The target was a Cna B-type domain-containing protein from Bacillus. The site on it was a patch of strands and adjoining loops, rich in charged and polar side chains, and the binder was an antibody Fv made of heavy-chain and light-chain variable domains. Nothing here was measured in a binding experiment: the structures and the outcomes are all computational predictions.

The target sequence: PVAGYESKVSGTDITNTKVAKLTVEGTKTWNDNQATDRPSSIKVDLLQNGKVVDIKEVTAETNWKYTFEKLQAYDAEGKAYKYGVKEQPVAGYESKVKGYDITNTKVGET

The starting antibody: VH: EVQLQQSGPELVKPGASVKISCKTSGYSFTNSYIYWVKQSLGKSLEWIGGNYAGNGYPTYKQFFKGKATLTVDKSSSTAYMELRSLTSEDSAVYYCARRSLTIRERDEFWGQGTSVTVSS VL: DIVMTQSQKFMSTSVGDRVSVTCKSSQNIRNDVAWYQQKPGQSPKALIYSASKRYSGVPDHFTGSGSGTDFTLTISNVQSADLAEYFCQQTRSASRTFGGGTKLEIK

Predicted complex (target, then binder):
């Protein structure tokens, strides 16, 4: 077997398929001066090649951290997937994503 | 099928410690928040704290900081609560519960409870 | 800590009735309320989250409502299997708190 591949045997033929698992991890940060109207949860979309493929609720219970584990790194043709995250809209906040980290800034505050 | 199996009853002396286990099956362990609840006889439910099973991060109710230590072991899909410096006020049934973090699979399952009795 | 108050400790009803279990929070918690059912001798079971949303497998005769500080669990067409104690829980803060519970008895 080759690292990052699964081997399949059919008769005398061997086919290697790229199989790699990766993890997307991120942290949610709040620029809101500990606002009392901060939502108790937010939703993070996992994007695979621009399409939403998973959604997780993120709260203070996880210290505003989230993971998406055991993601396929490559499609069936061996091309690498592009993964991203975005936050579903939160009223009163502007959301910025850097890498897999999300920061919300309360609209109209410094 | 989701199951949470807790360790058996504990009869202990004041000042001792106990460690309660909550073995889980039938779901992705790391996609879970696992938490603990105390129920004393004739009293309501008290939330103790929990772990994000993905990274083990613990969250505690302030009253239980220093009393309880919450950990997870991903390799065995098991959560643990250790209670230290036990007194008669710690006698209760303790439950673990698991909540899915995936929106489309929003569910919650509870263990059967573990009775802890502290007596001299 | 956010205090959750269930002023009715006991309620009595009959099969087929409609009953409302109420819960008040000590501060505005928006819709961050869950409801739990505990039948005699059993572990609690989650019924409602986010004030009004049912967990999977929860019968639709359980309805949650309210926002802010006042919340209600309504049980329509009460069945004998609904004999239980009902607890509200605030989910606004990471440090959860439960109400004191309301025992529903069926005549």
């Amino acid at each position: 077997p080759v690292a990052g591949y699964e081997s399949k045997v059919s008769g005398t033929d061997i086919t290697n398929t790229k199989v790699a698992k990766l993890t997307v991890e991120g942290t949610k940060t709040w620029n809101d001066n500990q606002a009392t109207d901060r939502p108790s949860s937010i939703k993070v979309d996992l994007l695979q090649n621009g399409k939403v493929v998973d959604i997780k609720e993120v709260t203070a219970e996880t210290n505003w951290k989230y993971t998406f584990e055991k993601l396929q790194a490559y499609d069936a043709e061996g091309k690498a997937y592009k993964y991203g995250v975005k936050e579903q809209p939160v009223a009163g906040y502007e959301s910025k994503v850097k890498g897999y980290d999300i920061t919300n800034t309360k609209v109209g505050e410094t | 099928e989701v199951q949470l199996q807790q360790s058996g009853p504990e009869l202990v002396k004041p000042g001792a410690s106990v460690k309660i286990s909550c073995k889980t099956s039938g779901y992705s362990f790391t996609n879970s928040y696992i938490y603990w609840v105390k129920q004393s006889l004739g009293k309501s439910l008290e939330w103790i704290g929990g772990n994000y099973a993905g990274n083990g991060y613990p969250t505690y109710k302030q009253f239980f900081k220093g009393k309880a230590t919450l950990t997870v072991d991903k390799s065995s899909s098991t959560a643990y609560m250790e209670l230290r410096s036990l007194t008669s006020e710690d006698s209760a049934v303790y439950y673990c519960a698991r909540r899915s973090l995936t929106i489309r699979e929003r569910d919650e399952f509870w263990g059967q409870g573990t009775s802890v009795t502290v007596s001299s | 800590d956010i205090v959750m108050t269930q002023s009715q400790k006991f309620m009595s009803t009959s099969v087929g009735d409609r009953v409302s279990v109420t819960c008040k929070s000590s501060q505005n918690i928006r819709n961050d309320v869950a409801w739990y059912q505990q039948k005699p001798g059993q572990s609690p079971k989650a019924l409602i989250y986010s004030a009004s949303k049912r967990y999977s497998g929860v019968p639709d005769h359980f309805t949650g409502s309210g926002s802010g500080t006042d919340f209600t669990l309504t049980i329509s067409n009460v069945q004998s299997a609904d004999l239980a104690e009902y607890f509200c829980q605030q989910t606004r803060s990471a440090s959860r708190t439960f109400g004191g519970g309301t025992k529903l008895e069926i005549k």

Residues are numbered sequentially along each chain, with no antibody numbering scheme. In the starting model, the heavy-chain loop CDR-H3 lay along the target strand that runs from V52 to E57. CDR-H2 covered the target loop from A60 to N63 and the next strand, K65 to T67, while CDR-H1 reached target K56 and E69. The light chain met the target loop from T36 to S40. A script chose the changes, and each design was compared with the template, meaning the best design up to that point.

The first design made the heavy-chain change N55D, and predicted affinity was higher. The asparagine, in CDR-H2, had only grazed target K65. Aspartate is nearly the same shape but carries a negative charge, and it formed a salt bridge with that lysine. Heavy-chain R104 also gained a salt bridge with target D54, while heavy-chain Y52 lost its hydrogen bonds to target T67. The better charge pairing probably outweighed the losses. This design became the template.

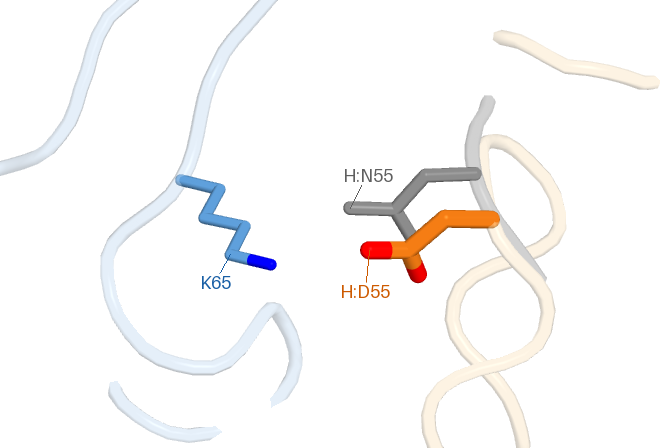
Heavy-chain N55D beside target K65, with the old side chain in gray, the new one in orange and target residues in blue. Here and below, any dashes link polar atoms that lie close in one sampled model; some don't hold up in repeat predictions, and the text doesn't count them.

Heavy-chain N31S and Y52F came together in a design that was predicted to bind more weakly. In CDR-H1, serine kept the asparagine's hydrogen bond to target K56. In CDR-H2, phenylalanine rested against target T62 as the tyrosine had. Farther off, the salt bridge between heavy-chain R104 and target D54 disappeared. With the local contacts preserved, the cause was unclear, and neither change could be singled out. Both were dropped.

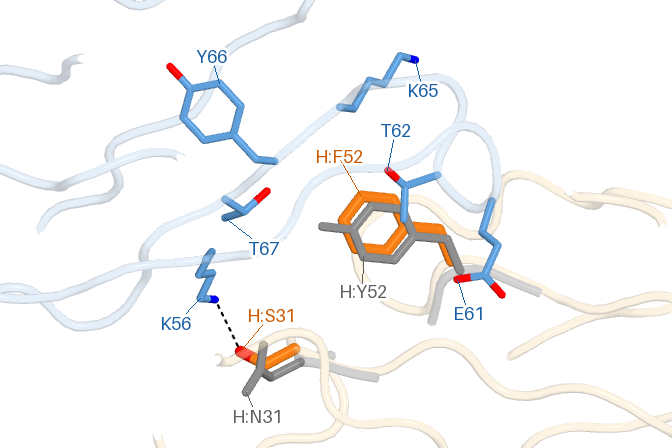
Heavy-chain Y52F and N31S, with target K56, E61, T62, K65, Y66 and T67.

With heavy-chain G54A and light-chain D32E, the modelled interface improved greatly. The CDR-H2 glycine had made no lasting contact, and alanine only brushed target T67. In CDR-L1, the longer glutamate kept the hydrogen bond that aspartate had made to target S40. Heavy-chain Y52 now also lay against target K65, and heavy-chain T30 against target E69. Alanine may have steadied its loop, or glutamate may have reached its partner more comfortably, but these modest differences did not account for so large a gain. Both changes entered the template, with the credit undivided.

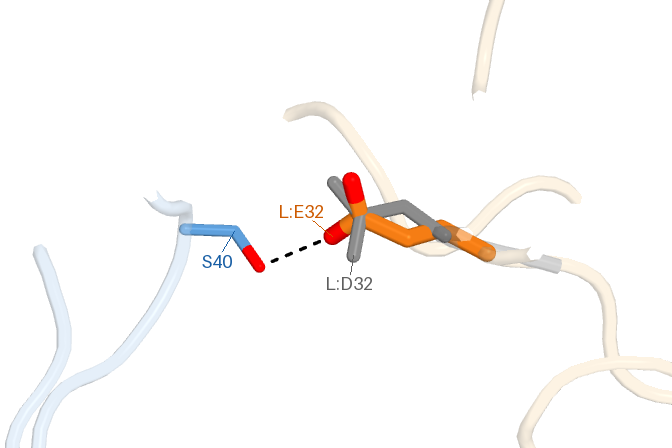
Light-chain D32E next to target S40.

Heavy-chain Y52L gave a much lower predicted affinity. Leucine still touched target T62 and K65, the tyrosine's partners, but its neighbors rearranged. Heavy-chain Y57 lost its contact with target E61 and gained a hydrogen bond to target N63, and heavy-chain Y33 and A54 picked up contacts. A branched side chain may be a poor substitute for a broad, flat ring here, even when it reaches the same residues. The template kept its tyrosine.

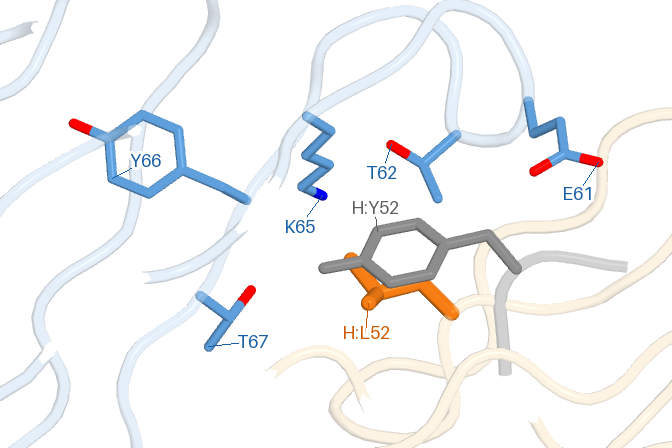
Heavy-chain Y52L among target E61, T62, K65, Y66 and T67.

The modelled interface deteriorated with heavy-chain T30Y. This CDR-H1 threonine had both nestled against target E69 and hydrogen-bonded to it. Tyrosine kept the contact but lost the hydrogen bond. It also has a hydroxyl, but one held much farther from the backbone, probably in the wrong place for the glutamate. The change was discarded.

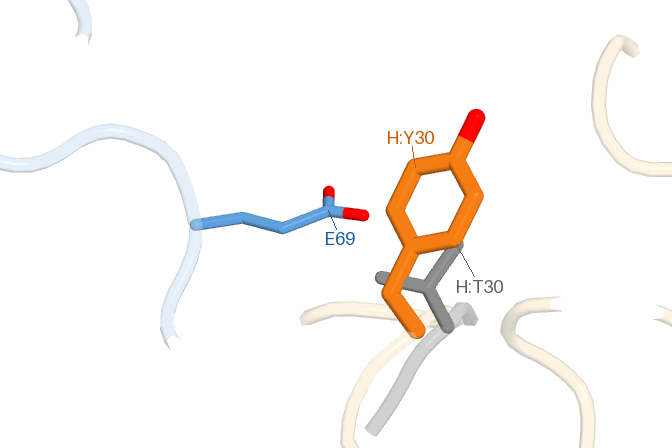
Heavy-chain T30Y beside target E69.

A design combining heavy-chain Y57D and R99E was predicted to bind far more weakly. In the template, Y57 of CDR-H2 spread across target E61, T62 and N63, and R99 of CDR-H3 formed a salt bridge with target E61. The variant could not be placed on the target with confidence, so its contacts were unknown. Bringing acidic side chains up to a glutamate would be expected to cause repulsion, on top of the lost ring and salt bridge, though the effects could not be separated. Neither change was kept.

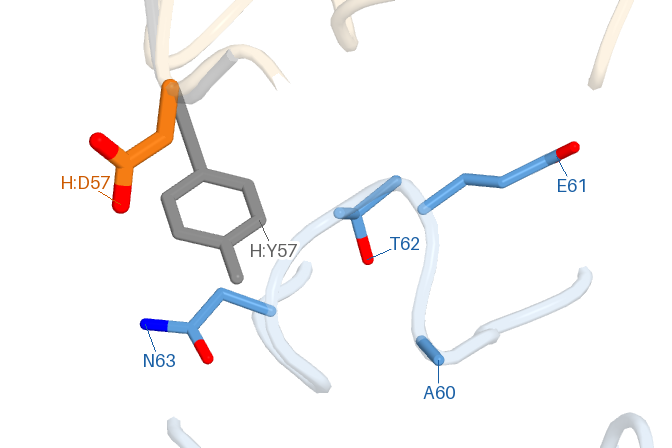
Heavy-chain Y57D with target A60, E61, T62 and N63, the variant laid onto the template's pose.

Predicted affinity was also much lower for heavy-chain I103S. The CDR-H3 isoleucine had sat against target K43, I55, K56 and E57, and its backbone had hydrogen-bonded to the backbone of target I55. With serine, the model found no reliable binding position. Lysine and glutamate have hydrocarbon stems beneath their charged tips, so even a polar patch can offer a seat to a hydrophobic side chain. Serine was presumably too small and polar to fill it, and the isoleucine stayed.

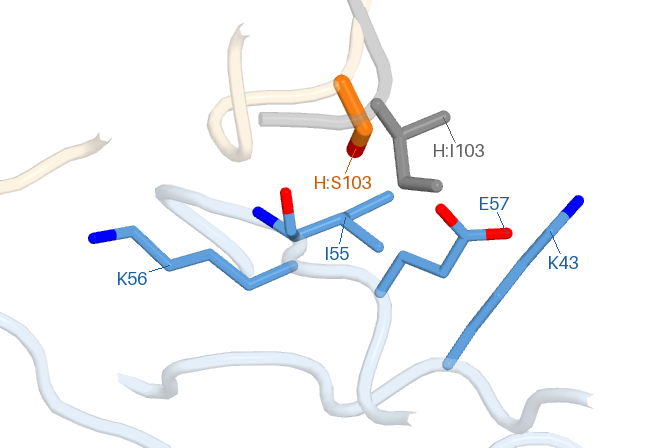
Heavy-chain I103S with target K43, I55, K56 and E57, the variant superimposed on the template's pose.

Heavy-chain Y57Q, made on its own, lowered predicted affinity. Where the tyrosine had covered target E61, T62 and N63, glutamine only skimmed N63. A flexible amide apparently could not reproduce the surface that the ring laid over this loop, which suggested that the ring mattered even with heavy-chain R99 intact. The template was unchanged.

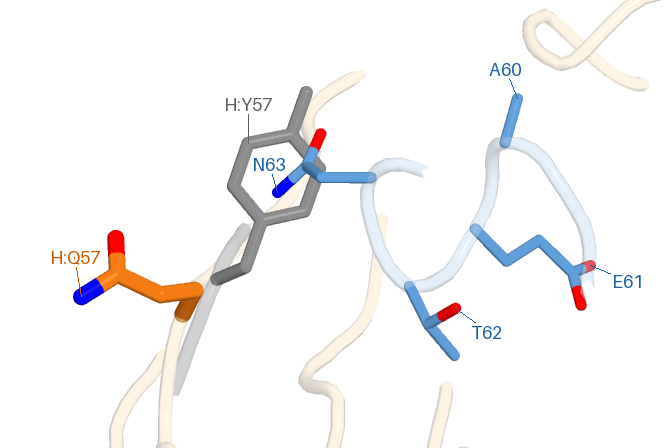
Heavy-chain Y57Q near target A60, E61, T62 and N63.

For heavy-chain Y52K, the modelled interface deteriorated sharply. Lysine kept the contact with target T62, traded target K65 for Y66 and hydrogen-bonded to target T67. Other contacts appeared too, including a salt bridge from heavy-chain K74 to target E69. Yet heavy-chain Y57 again lost touch with target E61, as it had with leucine at position 52. The Y52 ring may help seat its neighbor, and a positive charge close to target K65 may have added a penalty. Despite its new contacts, the design was set aside.

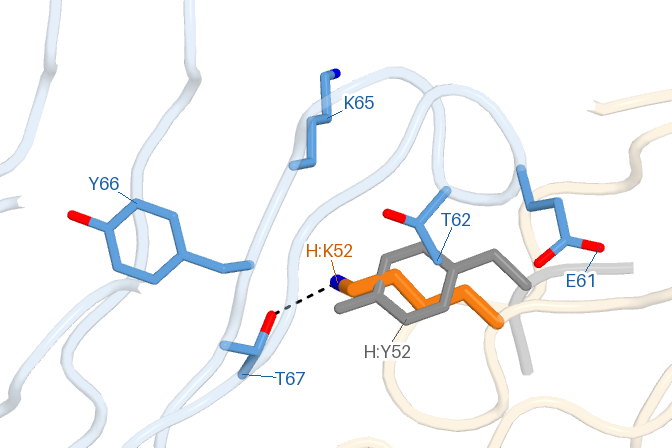
Heavy-chain Y52K among target E61, T62, K65, Y66 and T67.

Pairing heavy-chain L101R with light-chain R92K produced a design predicted to bind much more weakly. L101, in CDR-H3, had leaned on target T62 and made a backbone-to-backbone hydrogen bond with target E57. R92, in CDR-L3, had hydrogen-bonded to the backbone of target T36 and R38. The variant's placement was too uncertain to read contacts from. Arginine may have been too long for the leucine's space, and lysine lacks the forked tip that lets arginine span neighboring backbone groups. Either could have been responsible, and neither was carried forward.

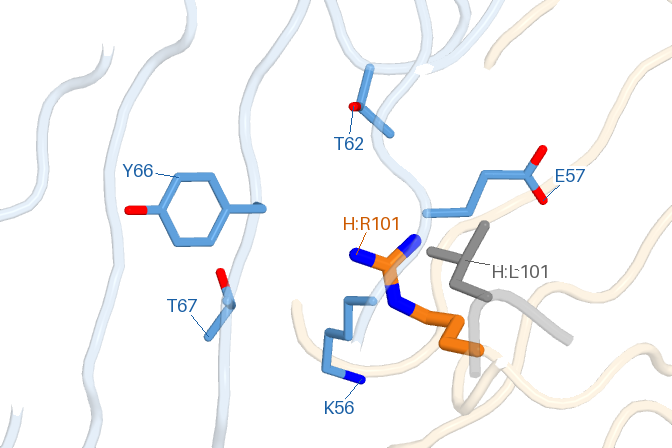
Heavy-chain L101R with target K56, E57, T62, Y66 and T67.

Heavy-chain T102R raised predicted affinity. The CDR-H3 threonine had made only glancing contact with target D54, I55 and K56. Arginine lay against D54 and formed a salt bridge with it, and heavy-chain R104 gained a hydrogen bond to the backbone of target V53. The likely explanation was that a lightly used position now had the reach and charge to engage a nearby acid. This design became the template.

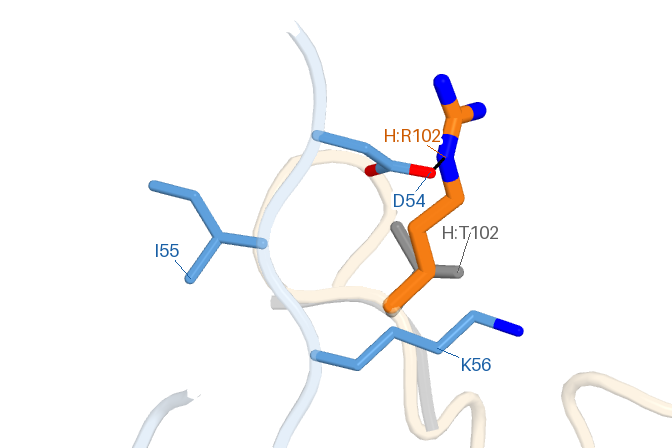
Heavy-chain T102R beside target D54, I55 and K56.

Heavy-chain R106Y left predicted affinity about the same. The CDR-H3 arginine had formed a salt bridge with target E57, and tyrosine replaced it with a hydrogen bond and close contact to the same residue. That seemed a fair exchange, perhaps because heavy-chain R99 also supplied a positive charge near E57. With no clear gain, the template kept the arginine.

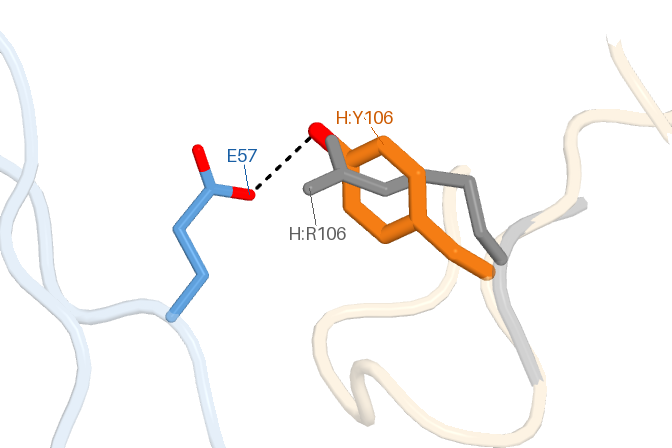
Heavy-chain R106Y next to target E57.

The modelled interface was essentially unchanged by heavy-chain T30S. Serine lost the threonine's snug contact with target E69 but preserved the hydrogen bond, and heavy-chain T59 gained a contact with target E61. Tyrosine at position 30 had done the opposite, keeping the contact and losing the bond. Together they suggested that a hydroxyl close to the backbone was the useful feature. Threonine remained in the template.

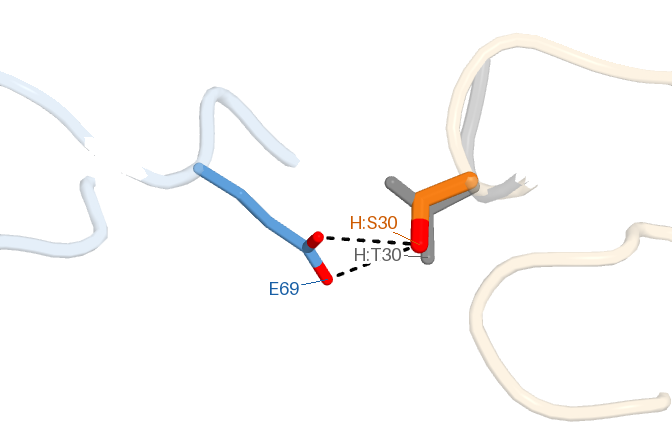
Heavy-chain T30S beside target E69.

With heavy-chain R99I, predicted affinity was far lower. In the current template, this arginine formed salt bridges with both target E57 and E61, tying the strand to the loop beyond it. Isoleucine made no consistent contact with the target, the antibody shifted position, and heavy-chain Y57 came away from target T62. A short, uncharged side chain could neither reach nor balance those acids, which probably cost the interface an anchor. The change was rejected.

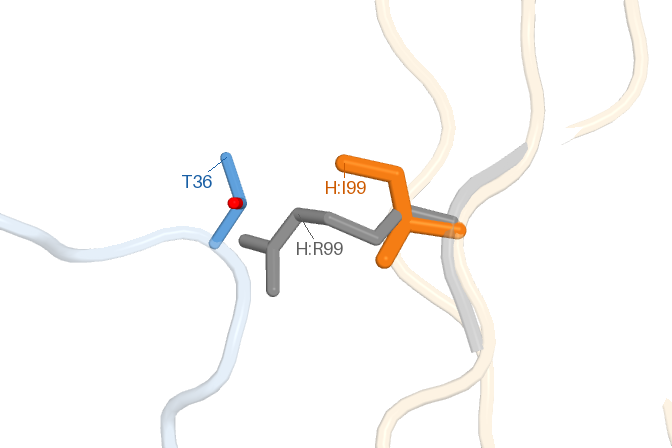
Heavy-chain R99I with target T36, the old binder laid onto the new pose.

The heavy-chain L101Y design was predicted to bind more weakly. Tyrosine kept the leucine's backbone hydrogen bond to target E57 and its contact with target T62. It also pressed against E57 and hydrogen-bonded to target E61, and heavy-chain D55 regained a salt bridge with target K65 that had lapsed in the template. However, heavy-chain R99 lost its salt bridge to target E57, and heavy-chain Y52 lost contact with target K65. The larger ring may have intruded on acids that R99 served better. Leucine was retained.

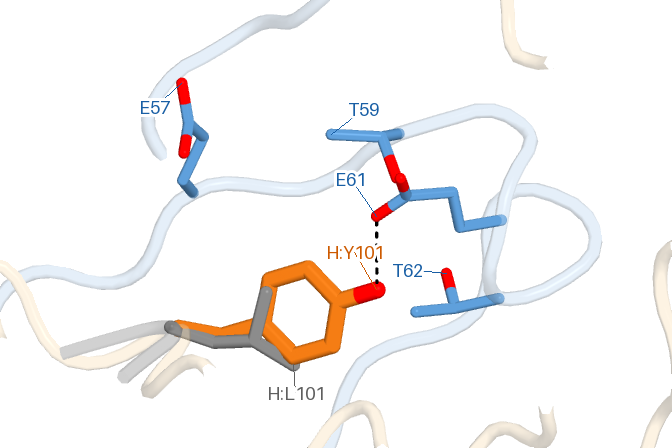
Heavy-chain L101Y among target E57, T59, E61 and T62.

Heavy-chain R104A made little difference to predicted affinity. The CDR-H3 arginine had rested on target V53 and hydrogen-bonded to its backbone, whereas alanine had no persistent target contact. The arginine's contacts were apparently worth little, perhaps because holding a long, flexible side chain still costs about as much as they return. The template stayed as it was.

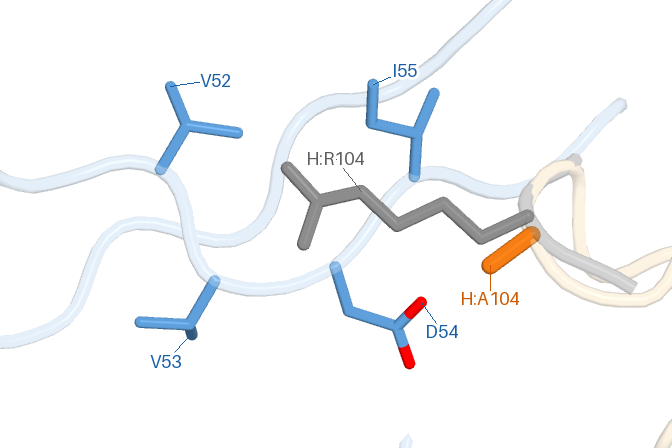
Heavy-chain R104A near target V52, V53, D54 and I55.

The best design overall was therefore the one that introduced heavy-chain T102R, which also carried heavy-chain G54A and N55D and light-chain D32E. It was predicted to bind far more tightly than the starting antibody, and its interface was modelled with confidence.

Its sequence: VH: EVQLQQSGPELVKPGASVKISCKTSGYSFTNSYIYWVKQSLGKSLEWIGGNYAADGYPTYKQFFKGKATLTVDKSSSTAYMELRSLTSEDSAVYYCARRSLRIRERDEFWGQGTSVTVSS VL: DIVMTQSQKFMSTSVGDRVSVTCKSSQNIRNEVAWYQQKPGQSPKALIYSASKRYSGVPDHFTGSGSGTDFTLTISNVQSADLAEYFCQQTRSASRTFGGGTKLEIK

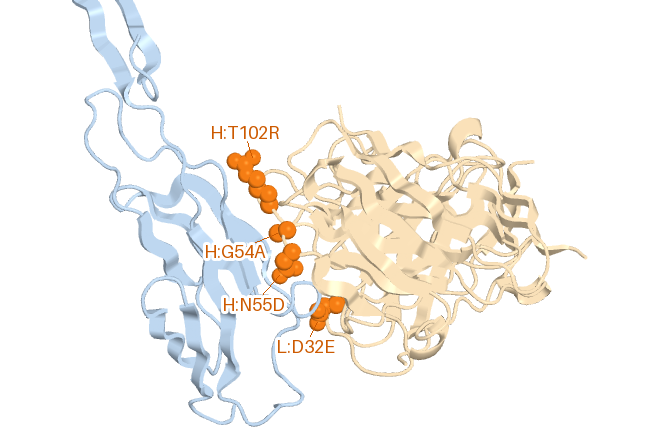
The whole final complex, with the target in pale blue, the binder in pale orange and the side chains that differ from the start as orange spheres.

Against this target, the predictions favored a CDR-H3 that follows the strand with backbone hydrogen bonds and supplies both charge and hydrophobic bulk. On the heavy chain, that meant R99 between target E57 and E61, R102 at target D54, I103 against target K43 and I55 to E57, and leucine over tyrosine at 101. In CDR-H2 they favored the tyrosines at 52 and 57, covering target E61 to N63 and K65, and an aspartate at 55, although its salt bridge with K65 was absent from the final model. A small hydroxyl side chain at heavy-chain 30 suited target E69, while heavy-chain 104 tolerated alanine and 106 tolerated tyrosine. Heavy-chain A54 and light-chain E32 were favored only as a pair. Light-chain R92 at the target T36 to R38 backbone and R96 at target E61 were part of the modelled interface, but were never tested alone.

The predictions went against removing the rings at heavy-chain 52 and 57, putting a small polar residue at 103, losing the positive charge at 99 and adding bulk at 30 or 101. New acids near target E61 also looked risky, though they were only tried together. Extra contacts were a poor guide when they came at the expense of a neighbor's existing ones.